# A nanobody at the C-terminal helix of an Impact domain protein

A tyrosine stands on the last helix of the target, an Impact N-terminal domain-containing protein, with an aspartate about one turn away on either side. Neighbouring strands contribute a phenylalanine and two isoleucines to the site. Beyond the helix, the chain ends in a leucine near a pair of glutamates.

Target sequence: MQKFESIISDRGSKYAVSGGPCHSADEAKVFIKTLCKSKKFAKATHNTWAFLSEDGPVKNDDGESGAGMVIVRMLEREELMGHIIVVTRWYGGKHLGGDRFRHVQDAVRYYLDNAL

Starting nanobody (VHH): QVQLQESGGGLVQAGGSLRLSCTTSGFTVSERPPSWFRQAPGEEREFVGAIRGSKGTTDYADSVKGRFTISRDNAKNTFYLQMNSLKTEDTAVYYCARTLYFRGRYTVDVWGQGTQVTVSS

Co-folded model of the target and the binder:
């Protein structure tokens, strides 16, 4: 598991991105459980995630509606199979509107450029 | 403790070649972009090149492009700088570094100790 914390801060909201090998929904559950052993991540507003399996994309918005698909599309463009990416958001008290998806894209790009 | 250690520096004639190695501990080279910097006497450290991502994207300073090649060996936790067609202007202390890449910029968070490369005419 590789974590990058404090990568984006906007109007009080803060972002982290994490990832690692993941080939099944059961492995994704274990990955998220491991990430959330940290109280900070367990109390995050959203831990949105996706990975590509042989049977297609697997995702979870975790309350950030539409964000899981943003991750899926970026993984498909990179042709990156068997690797989960988790975008974590701590809500900062102000709505971000459309910028919330831009931050998801930037977090995934940060991971792709600095991990692997 | 994150550490980087350069080796392979020395004296070489202009037009010659030299290979530098950087061995890392406390992290894996596949987890962060390996990068090379250099510092000539009386100058600031300057970016030389980096390799990043699963596709092995490389970036080089214009002054070394086409002459220097960065590579990595993830199994050995090591990355390399192959320097060809060396010039006296390449004389510097060469540093390996752990970096982060974002929107066209490399930020160093850990420096190596440095290795001297001297190019004689």
């Amino acid at each position: 598991m590789q974590k990058f914390e404090s990568i984006i801060s906007d109007r009080g909201s803060k972002y982290a991105v994490s990832g690692g090998p993941c080939h099944s929904a059961d492995e994704a559950k274990v990955f998220i459980k491991t990430l959330c052993k940290s109280k900070k991540f367990a109390k995050a507003t959203h831990n949105t995630w996706a990975f590509l399996s042989e049977d297609g994309p697997v995702k979870n918005d975790d309350g950030e509606s539409g964000a899981g698909m943003v991750i899926v599309r970026m993984l498909e463009r990179e042709e990156l199979m068997g690797h989960i990416i988790v975008v974590t958001r701590w809500y900062g008290g102000k709505h971000l509107g459309g910028d919330r998806f831009r931050h998801v894209q930037d977090a995934v790009r940060y991971y792709l450029d600095n991990a692997l | 403790q994150v550490q980087l250690q350069e080796s392979g520096g020395g004296l070489v004639q202009a037009g010659g070649s030299l290979r530098l190695s950087c061995t890392t501990s406390g992290f894996t080279v596949s987890e962060r972009p390996p990068s090379w910097f250099r510092q000539a006497p009386g100058e600031e450290r300057e970016f030389v090149g980096a390799i990043r991502g699963s596709k092995g994207t490389t970036d080089y300073a214009d002054s070394v492009k086409g002459r220097f090649t960065i590579s990595r060996d993830n199994a050995k936790n090591t990355f390399y700088l192959q320097m060809n067609s060396l010039k006296t202007e390449d004389t510097a202390v060469y540093y390996c570094a752990r970096t982060l890449y974002f929107r066209g910029r490399y930020t160093v968070d850990v420096w190596g100790q440095g290795t001297q490369v001297t190019v004689s005419s």

At the outset, the binder's CDR3 sets Leu100 and Phe102 against that tyrosine, Tyr110. Two binder arginines, Arg103 and Arg52, pair with the target's Asp106 and Asp113, respectively, while CDR1 reaches both ends of the target chain.

Nothing here is measured in a laboratory: the structures are predicted, and each effect is judged by computation. Every mutant is made from the best design so far, called the baseline, and compared with it. All changes are in the binder.

## 1. G53L

There is reason to expect that G53L makes binding much weaker. Gly53, in CDR2, only grazes the target's Leu112, Asp113, Ala115 and Leu116, and with leucine in its place the binder cannot be positioned reliably. Glycine takes little room and permits unusual backbone angles, either of which may help the loop fit against the end of the helix.

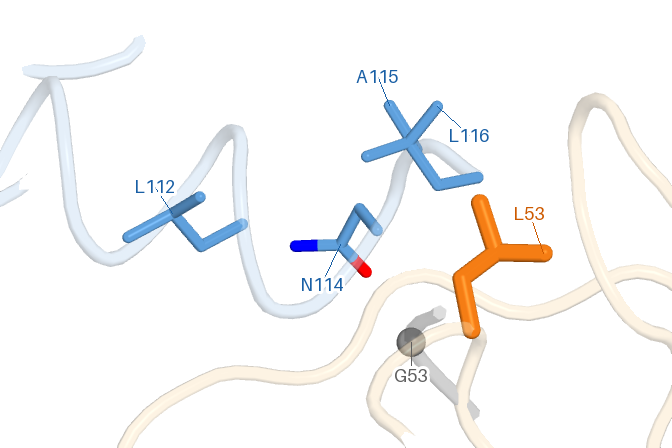
G53L overlaid on the baseline pose near target Leu112, Asn114, Ala115 and Leu116, with the old residue gray, the new one orange and the target's residues blue. Throughout, dashed lines are the polar contacts of just the one model drawn; the text goes by what most predictions agree on, which may be fewer bonds.

## 2. L100H

If L100H were made in this baseline, binding would probably be severely compromised. Leu100 of CDR3 rests against the target's Phe4, Tyr110 and Asn114, whereas the mutant has no dependable bound structure. One possible explanation is that a flat, polar ring cannot reproduce leucine's packing as the binder now sits.

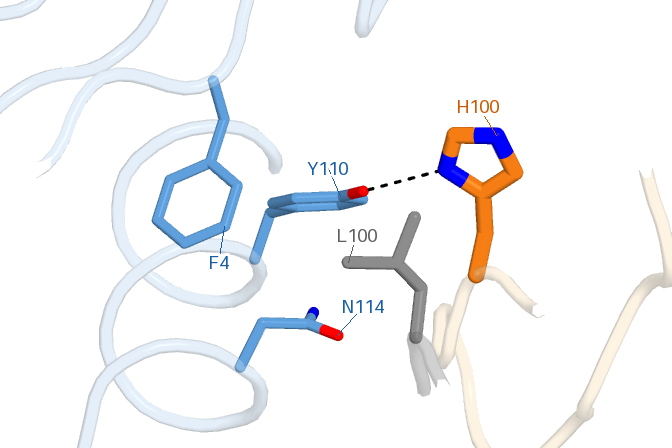
L100H beside target Phe4, Tyr110 and Asn114.

## 3. G53Q/F102M

In terms of predicted binding, G53Q/F102M is a large step backward from the baseline. Glutamine adds a side chain where Gly53 skims the target's last residues, and methionine removes the CDR3 ring that lies against target Tyr110. No convincing complex emerges. Crowding in CDR2 and lost aromatic packing are both plausible causes, but they cannot be separated.

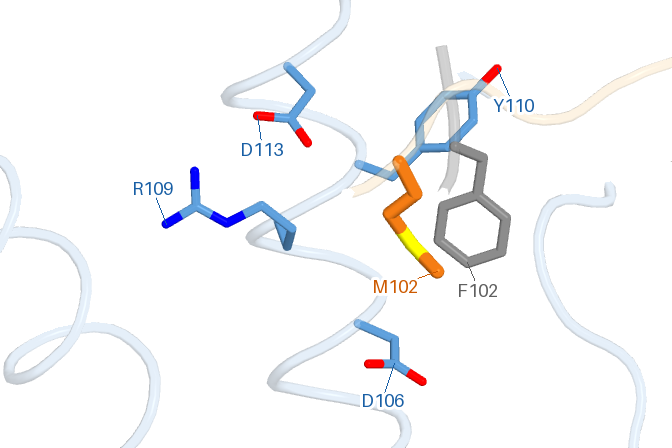
F102M with target Asp106, Arg109, Tyr110 and Asp113.

## 4. R52H/S54M

Following R52H/S54M, the target is expected to be bound far less well than by the baseline. In the unchanged CDR2, Arg52 forms a salt bridge with target Asp113 and Ser54 touches target Leu116. Histidine is shorter than arginine and mostly neutral, so it is unlikely to sustain the bridge. The mutant's placement is uncertain, however, and methionine may share the blame.

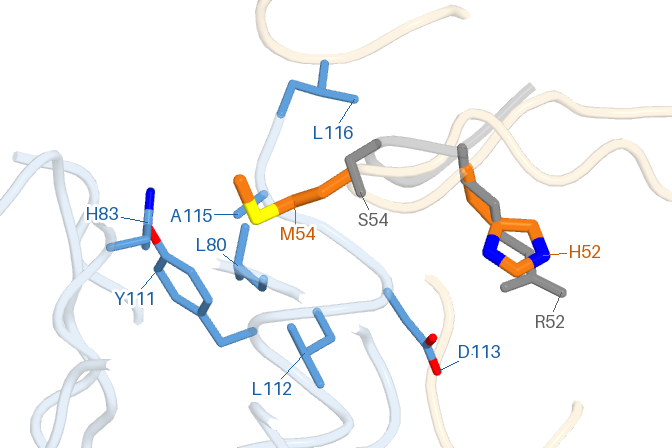
R52H/S54M among target residues including Leu80, Leu112, Asp113 and Leu116.

## 5. R103K

The R103K mutant is predicted to bind the target much worse. Arg103 of CDR3 forms a salt bridge with target Asp106, and with lysine the binding arrangement becomes doubtful. Since the charge is preserved, the result suggests a need for arginine's longer reach or for its guanidinium group, which can offer a carboxylate two hydrogen bonds.

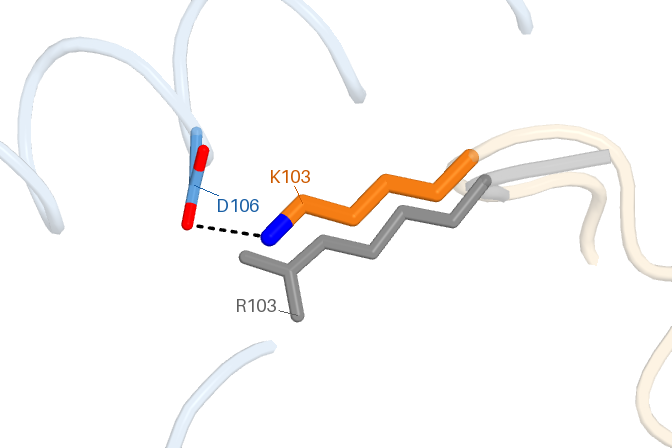
R103K opposite target Asp106.

## 6. S54T/R103K

Once S54T/R103K is introduced, the modelled interaction weakens sharply. Threonine adds a methyl group where Ser54 meets target Leu116, and lysine again replaces the partner of target Asp106. The new contacts cannot be assigned with confidence. R103K alone causes a large loss, so all that can be said of threonine is that it does not rescue it.

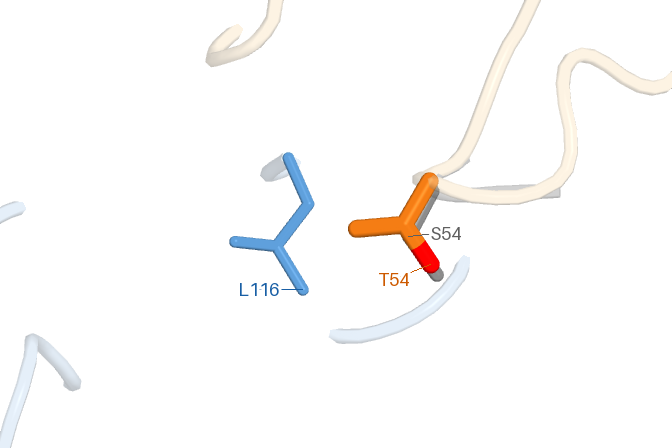
S54T superimposed on the baseline pose beside target Leu116.

## 7. S54W

There is reason to expect that S54W makes binding stronger. Where serine lies against only target Leu116, tryptophan reaches Leu80 as well, and its backbone forms a hydrogen bond with that of target Leu112. The gain plausibly comes from covering these leucines with a nonpolar side chain.

The rest of the interface adjusts too. Binder Phe102 picks up target Ile8 and Asp106, while in CDR1 Glu31 loses its hold on target Gln2 and Arg32 leaves target Phe4. The S54W mutant becomes the baseline.

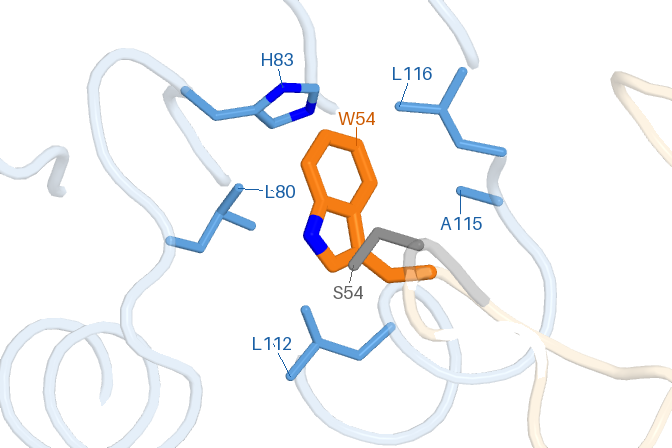
S54W with target Leu80, His83, Leu112, Ala115 and Leu116.

## 8. E31S/F102P

If E31S/F102P were made, predicted binding would be badly compromised. Glu31 now only brushes the target, but Phe102 lies against its Ile8, Asp106 and Tyr110. The mutant yields no trustworthy complex. Proline both removes the aromatic ring and restricts the CDR3 backbone, making it the likelier cause, although this pair of changes cannot establish that.

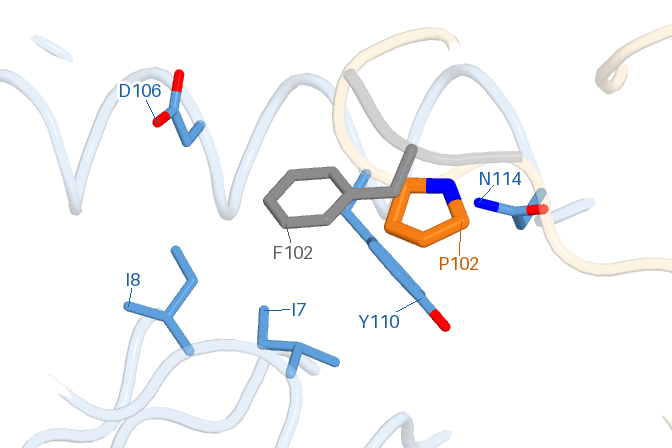
F102P overlaid on the baseline pose near target Ile7, Ile8, Asp106 and Tyr110.

## 9. E31S

In terms of computed binding, E31S is neither a clear gain nor a clear loss. Serine, like glutamate, makes only glancing contact with target Gln2 and the last three residues of that chain. Elsewhere, binder Lys55 gains a hydrogen bond to the backbone of target Glu78 and binder Leu100 settles against target Tyr110, without net benefit.

This tolerance points to proline as the damaging change in the previous mutant. The baseline keeps Glu31.

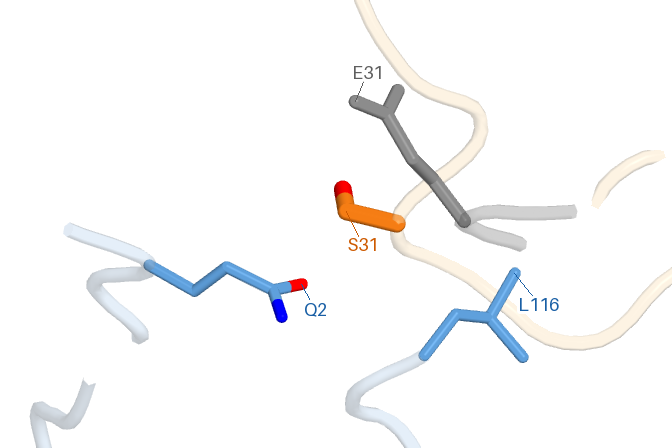
E31S near target Gln2 and Leu116.

## 10. L100H

Following L100H, now made alongside Trp54, the target is predicted to be bound better than by the baseline. Leucine here contacts target Phe4 and Asn114. Histidine keeps Phe4, lies against target Tyr110 and forms a hydrogen bond with it, a combination that suits a partner with both a ring and a hydroxyl. In CDR1, Arg32 regains target Phe4, and Glu31 forms a main-chain hydrogen bond with target Leu116.

The same change is strongly unfavorable in mutant 2, and the two backgrounds differ only at position 54. Trp54 may seat the binder so that histidine can find its partner. L100H is carried forward with S54W.

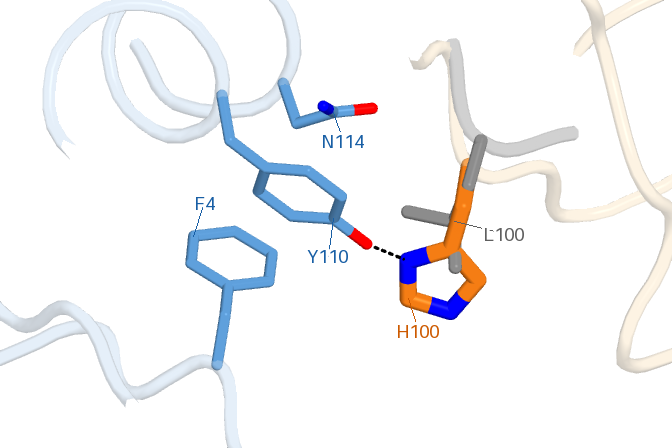
L100H with target Phe4, Tyr110 and Asn114.

## 11. G53F

The G53F mutant is expected to bind the target worse. In this baseline, Gly53 shares a backbone hydrogen bond with target Asp113. Phenylalanine exchanges it for packing against target Ala115 and Leu116, and binder Arg52 adds packing against Asp113.

Other backbone bonds disappear, from binder Trp54 to target Leu112 and Ala115 and from binder Glu31 to target Leu116. A side chain here seems to obstruct the close approach of the two main chains, which also fits the leucine and glutamine mutants. Gly53 stays.

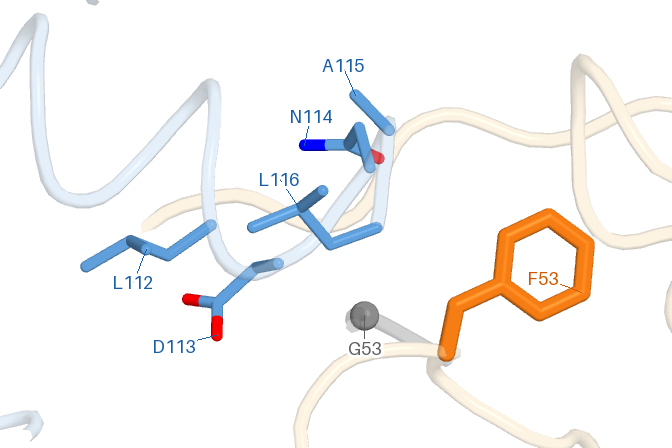
G53F against the target segment from Leu112 to Leu116.

## 12. K55T

Once K55T is introduced, the predicted interaction weakens. Lys55 of CDR2 lies along target Glu78 and forms a salt bridge with it, whereas the short, neutral threonine hardly reaches it. Binder Phe102 also loses contact with target Ile8. The missing charge pair is the simplest explanation, and lysine is retained.

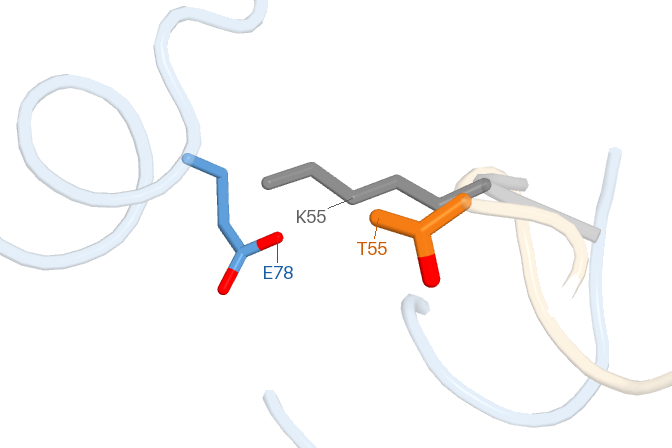
K55T beside target Glu78.

## 13. K55Y

There is reason to expect that K55Y makes binding far weaker. Tyrosine cannot replace lysine's salt bridge to target Glu78, and no reliable binding mode is found. Its rigid bulk may explain why it fares worse than threonine, though there are no contacts to confirm this.

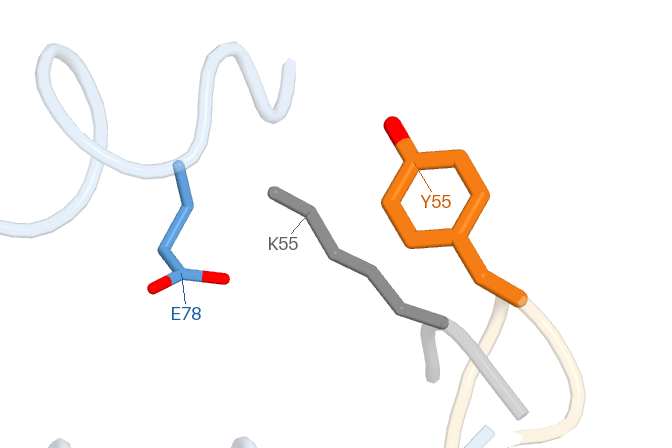
K55Y superimposed on the baseline pose beside target Glu78.

## 14. R52H/F102R

If R52H/F102R were made, binding would be expected to suffer greatly. The changes remove the arginine paired with target Asp113 and put a charged side chain where Phe102 meets target Ile8, Asp106 and Tyr110. Although Asp106 could in principle partner the new arginine, the mutant has no well-defined position on the target. Either change could be responsible.

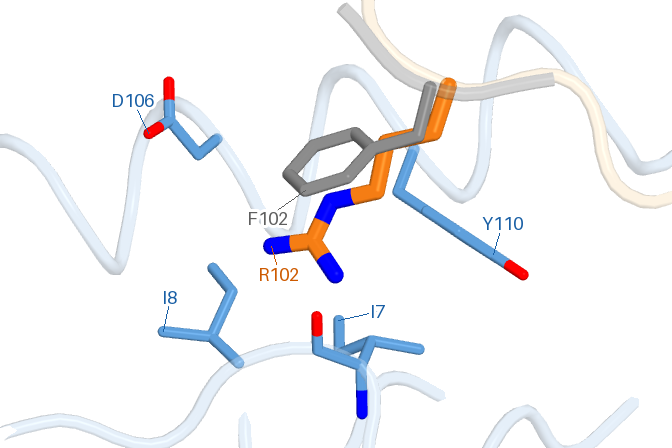
F102R overlaid on the baseline pose among target Ile7, Ile8, Asp106 and Tyr110.

## 15. F102Y

In terms of modelled binding, F102Y is a step backward from the baseline. The ring still rests on target Tyr110 but loses Ile8 and Asp106. Tyrosine differs only by a hydroxyl, which suggests that this partly nonpolar patch has little tolerance for extra length or polarity. Phe102 is kept.

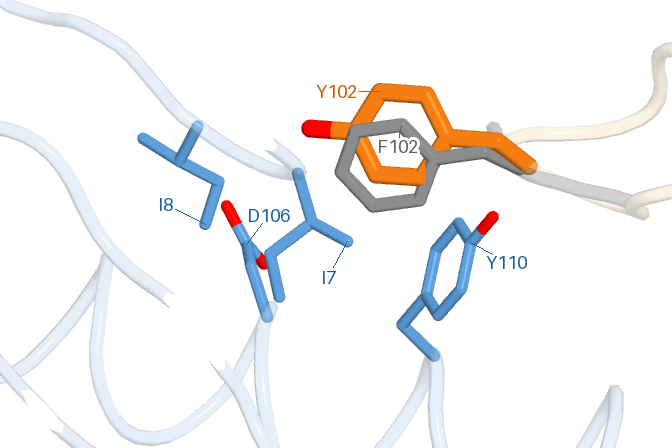
F102Y with target Ile7, Ile8, Asp106 and Tyr110.

## 16. E31S/W54P

Following E31S/W54P, the target is predicted to be bound better than by the baseline. Proline preserves tryptophan's packing against target Glu78, Leu112 and Leu116. It gives up target Leu80, a hydrogen bond to Glu78, and backbone bonds to Leu112 and Ala115. At binder position 31, a backbone bond to target Leu116 gives way to one with target Gln2.

The neighbouring CDR2 contacts shift. Gly53 moves its backbone bond from target Asp113 to Leu112, Arg52 adds packing against target Asp113, and Lys55 bonds to the backbone of target Arg77. Proline may hold the loop in a favorable shape while still covering the leucines. E31S alone is neutral in an earlier baseline, but neither change is isolated in this one, so the credit belongs to the pair. Both are kept.

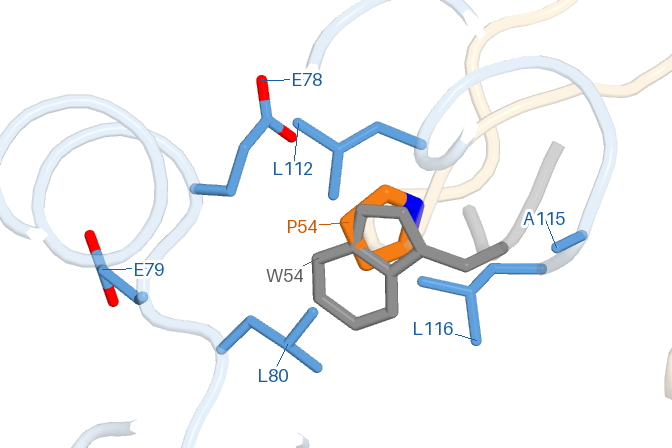
W54P among target Glu78, Glu79, Leu80, Leu112, Ala115 and Leu116.

## The final design and what the target favors

Mutant 16 is the best design overall, differing from the start by E31S/S54P/L100H. Its predicted binding is far better than that of the starting nanobody, although confidence in the modelled interface is only moderate.

Final sequence: QVQLQESGGGLVQAGGSLRLSCTTSGFTVSSRPPSWFRQAPGEEREFVGAIRGPKGTTDYADSVKGRFTISRDNAKNTFYLQMNSLKTEDTAVYYCARTHYFRGRYTVDVWGQGTQVTVSS

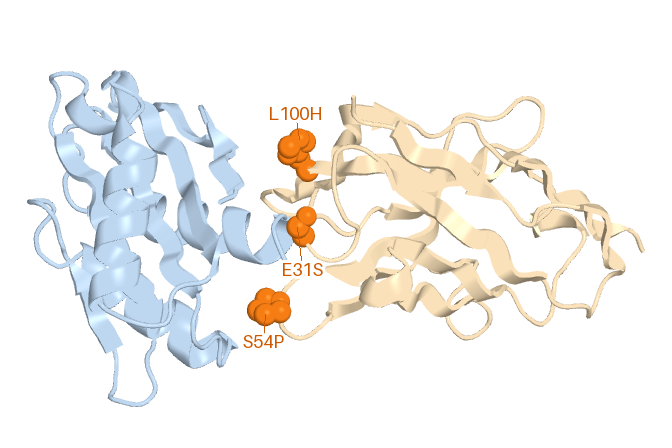
The final complex, with the target pale blue, the binder pale orange and the side chains of E31S/S54P/L100H as orange spheres.

The predictions favor a binder that meets the target's acidic residues with long, positive side chains: Arg103 for Asp106, Lys55 for Glu78 and Glu79 (its final salt-bridge partner), and Arg52 for Asp113. The case for Arg52 is less direct, since it is only ever changed in combination. Around target Tyr110, they favor Phe102, which also reaches target Ile8, and His100, which contacts target Phe4 and hydrogen bonds to the tyrosine. At the end of the helix, they favor glycine at binder position 53, followed by tryptophan or proline against the target's leucines. Position 31 accepts either glutamate or serine.

The changes to avoid, by the same predictions, are a bulky side chain at 53, loss of the charge at 55, and even the conservative replacements R103K and F102Y. His100 is also disfavored while serine remains at 54, so these positions in CDR2 and CDR3 are best chosen together.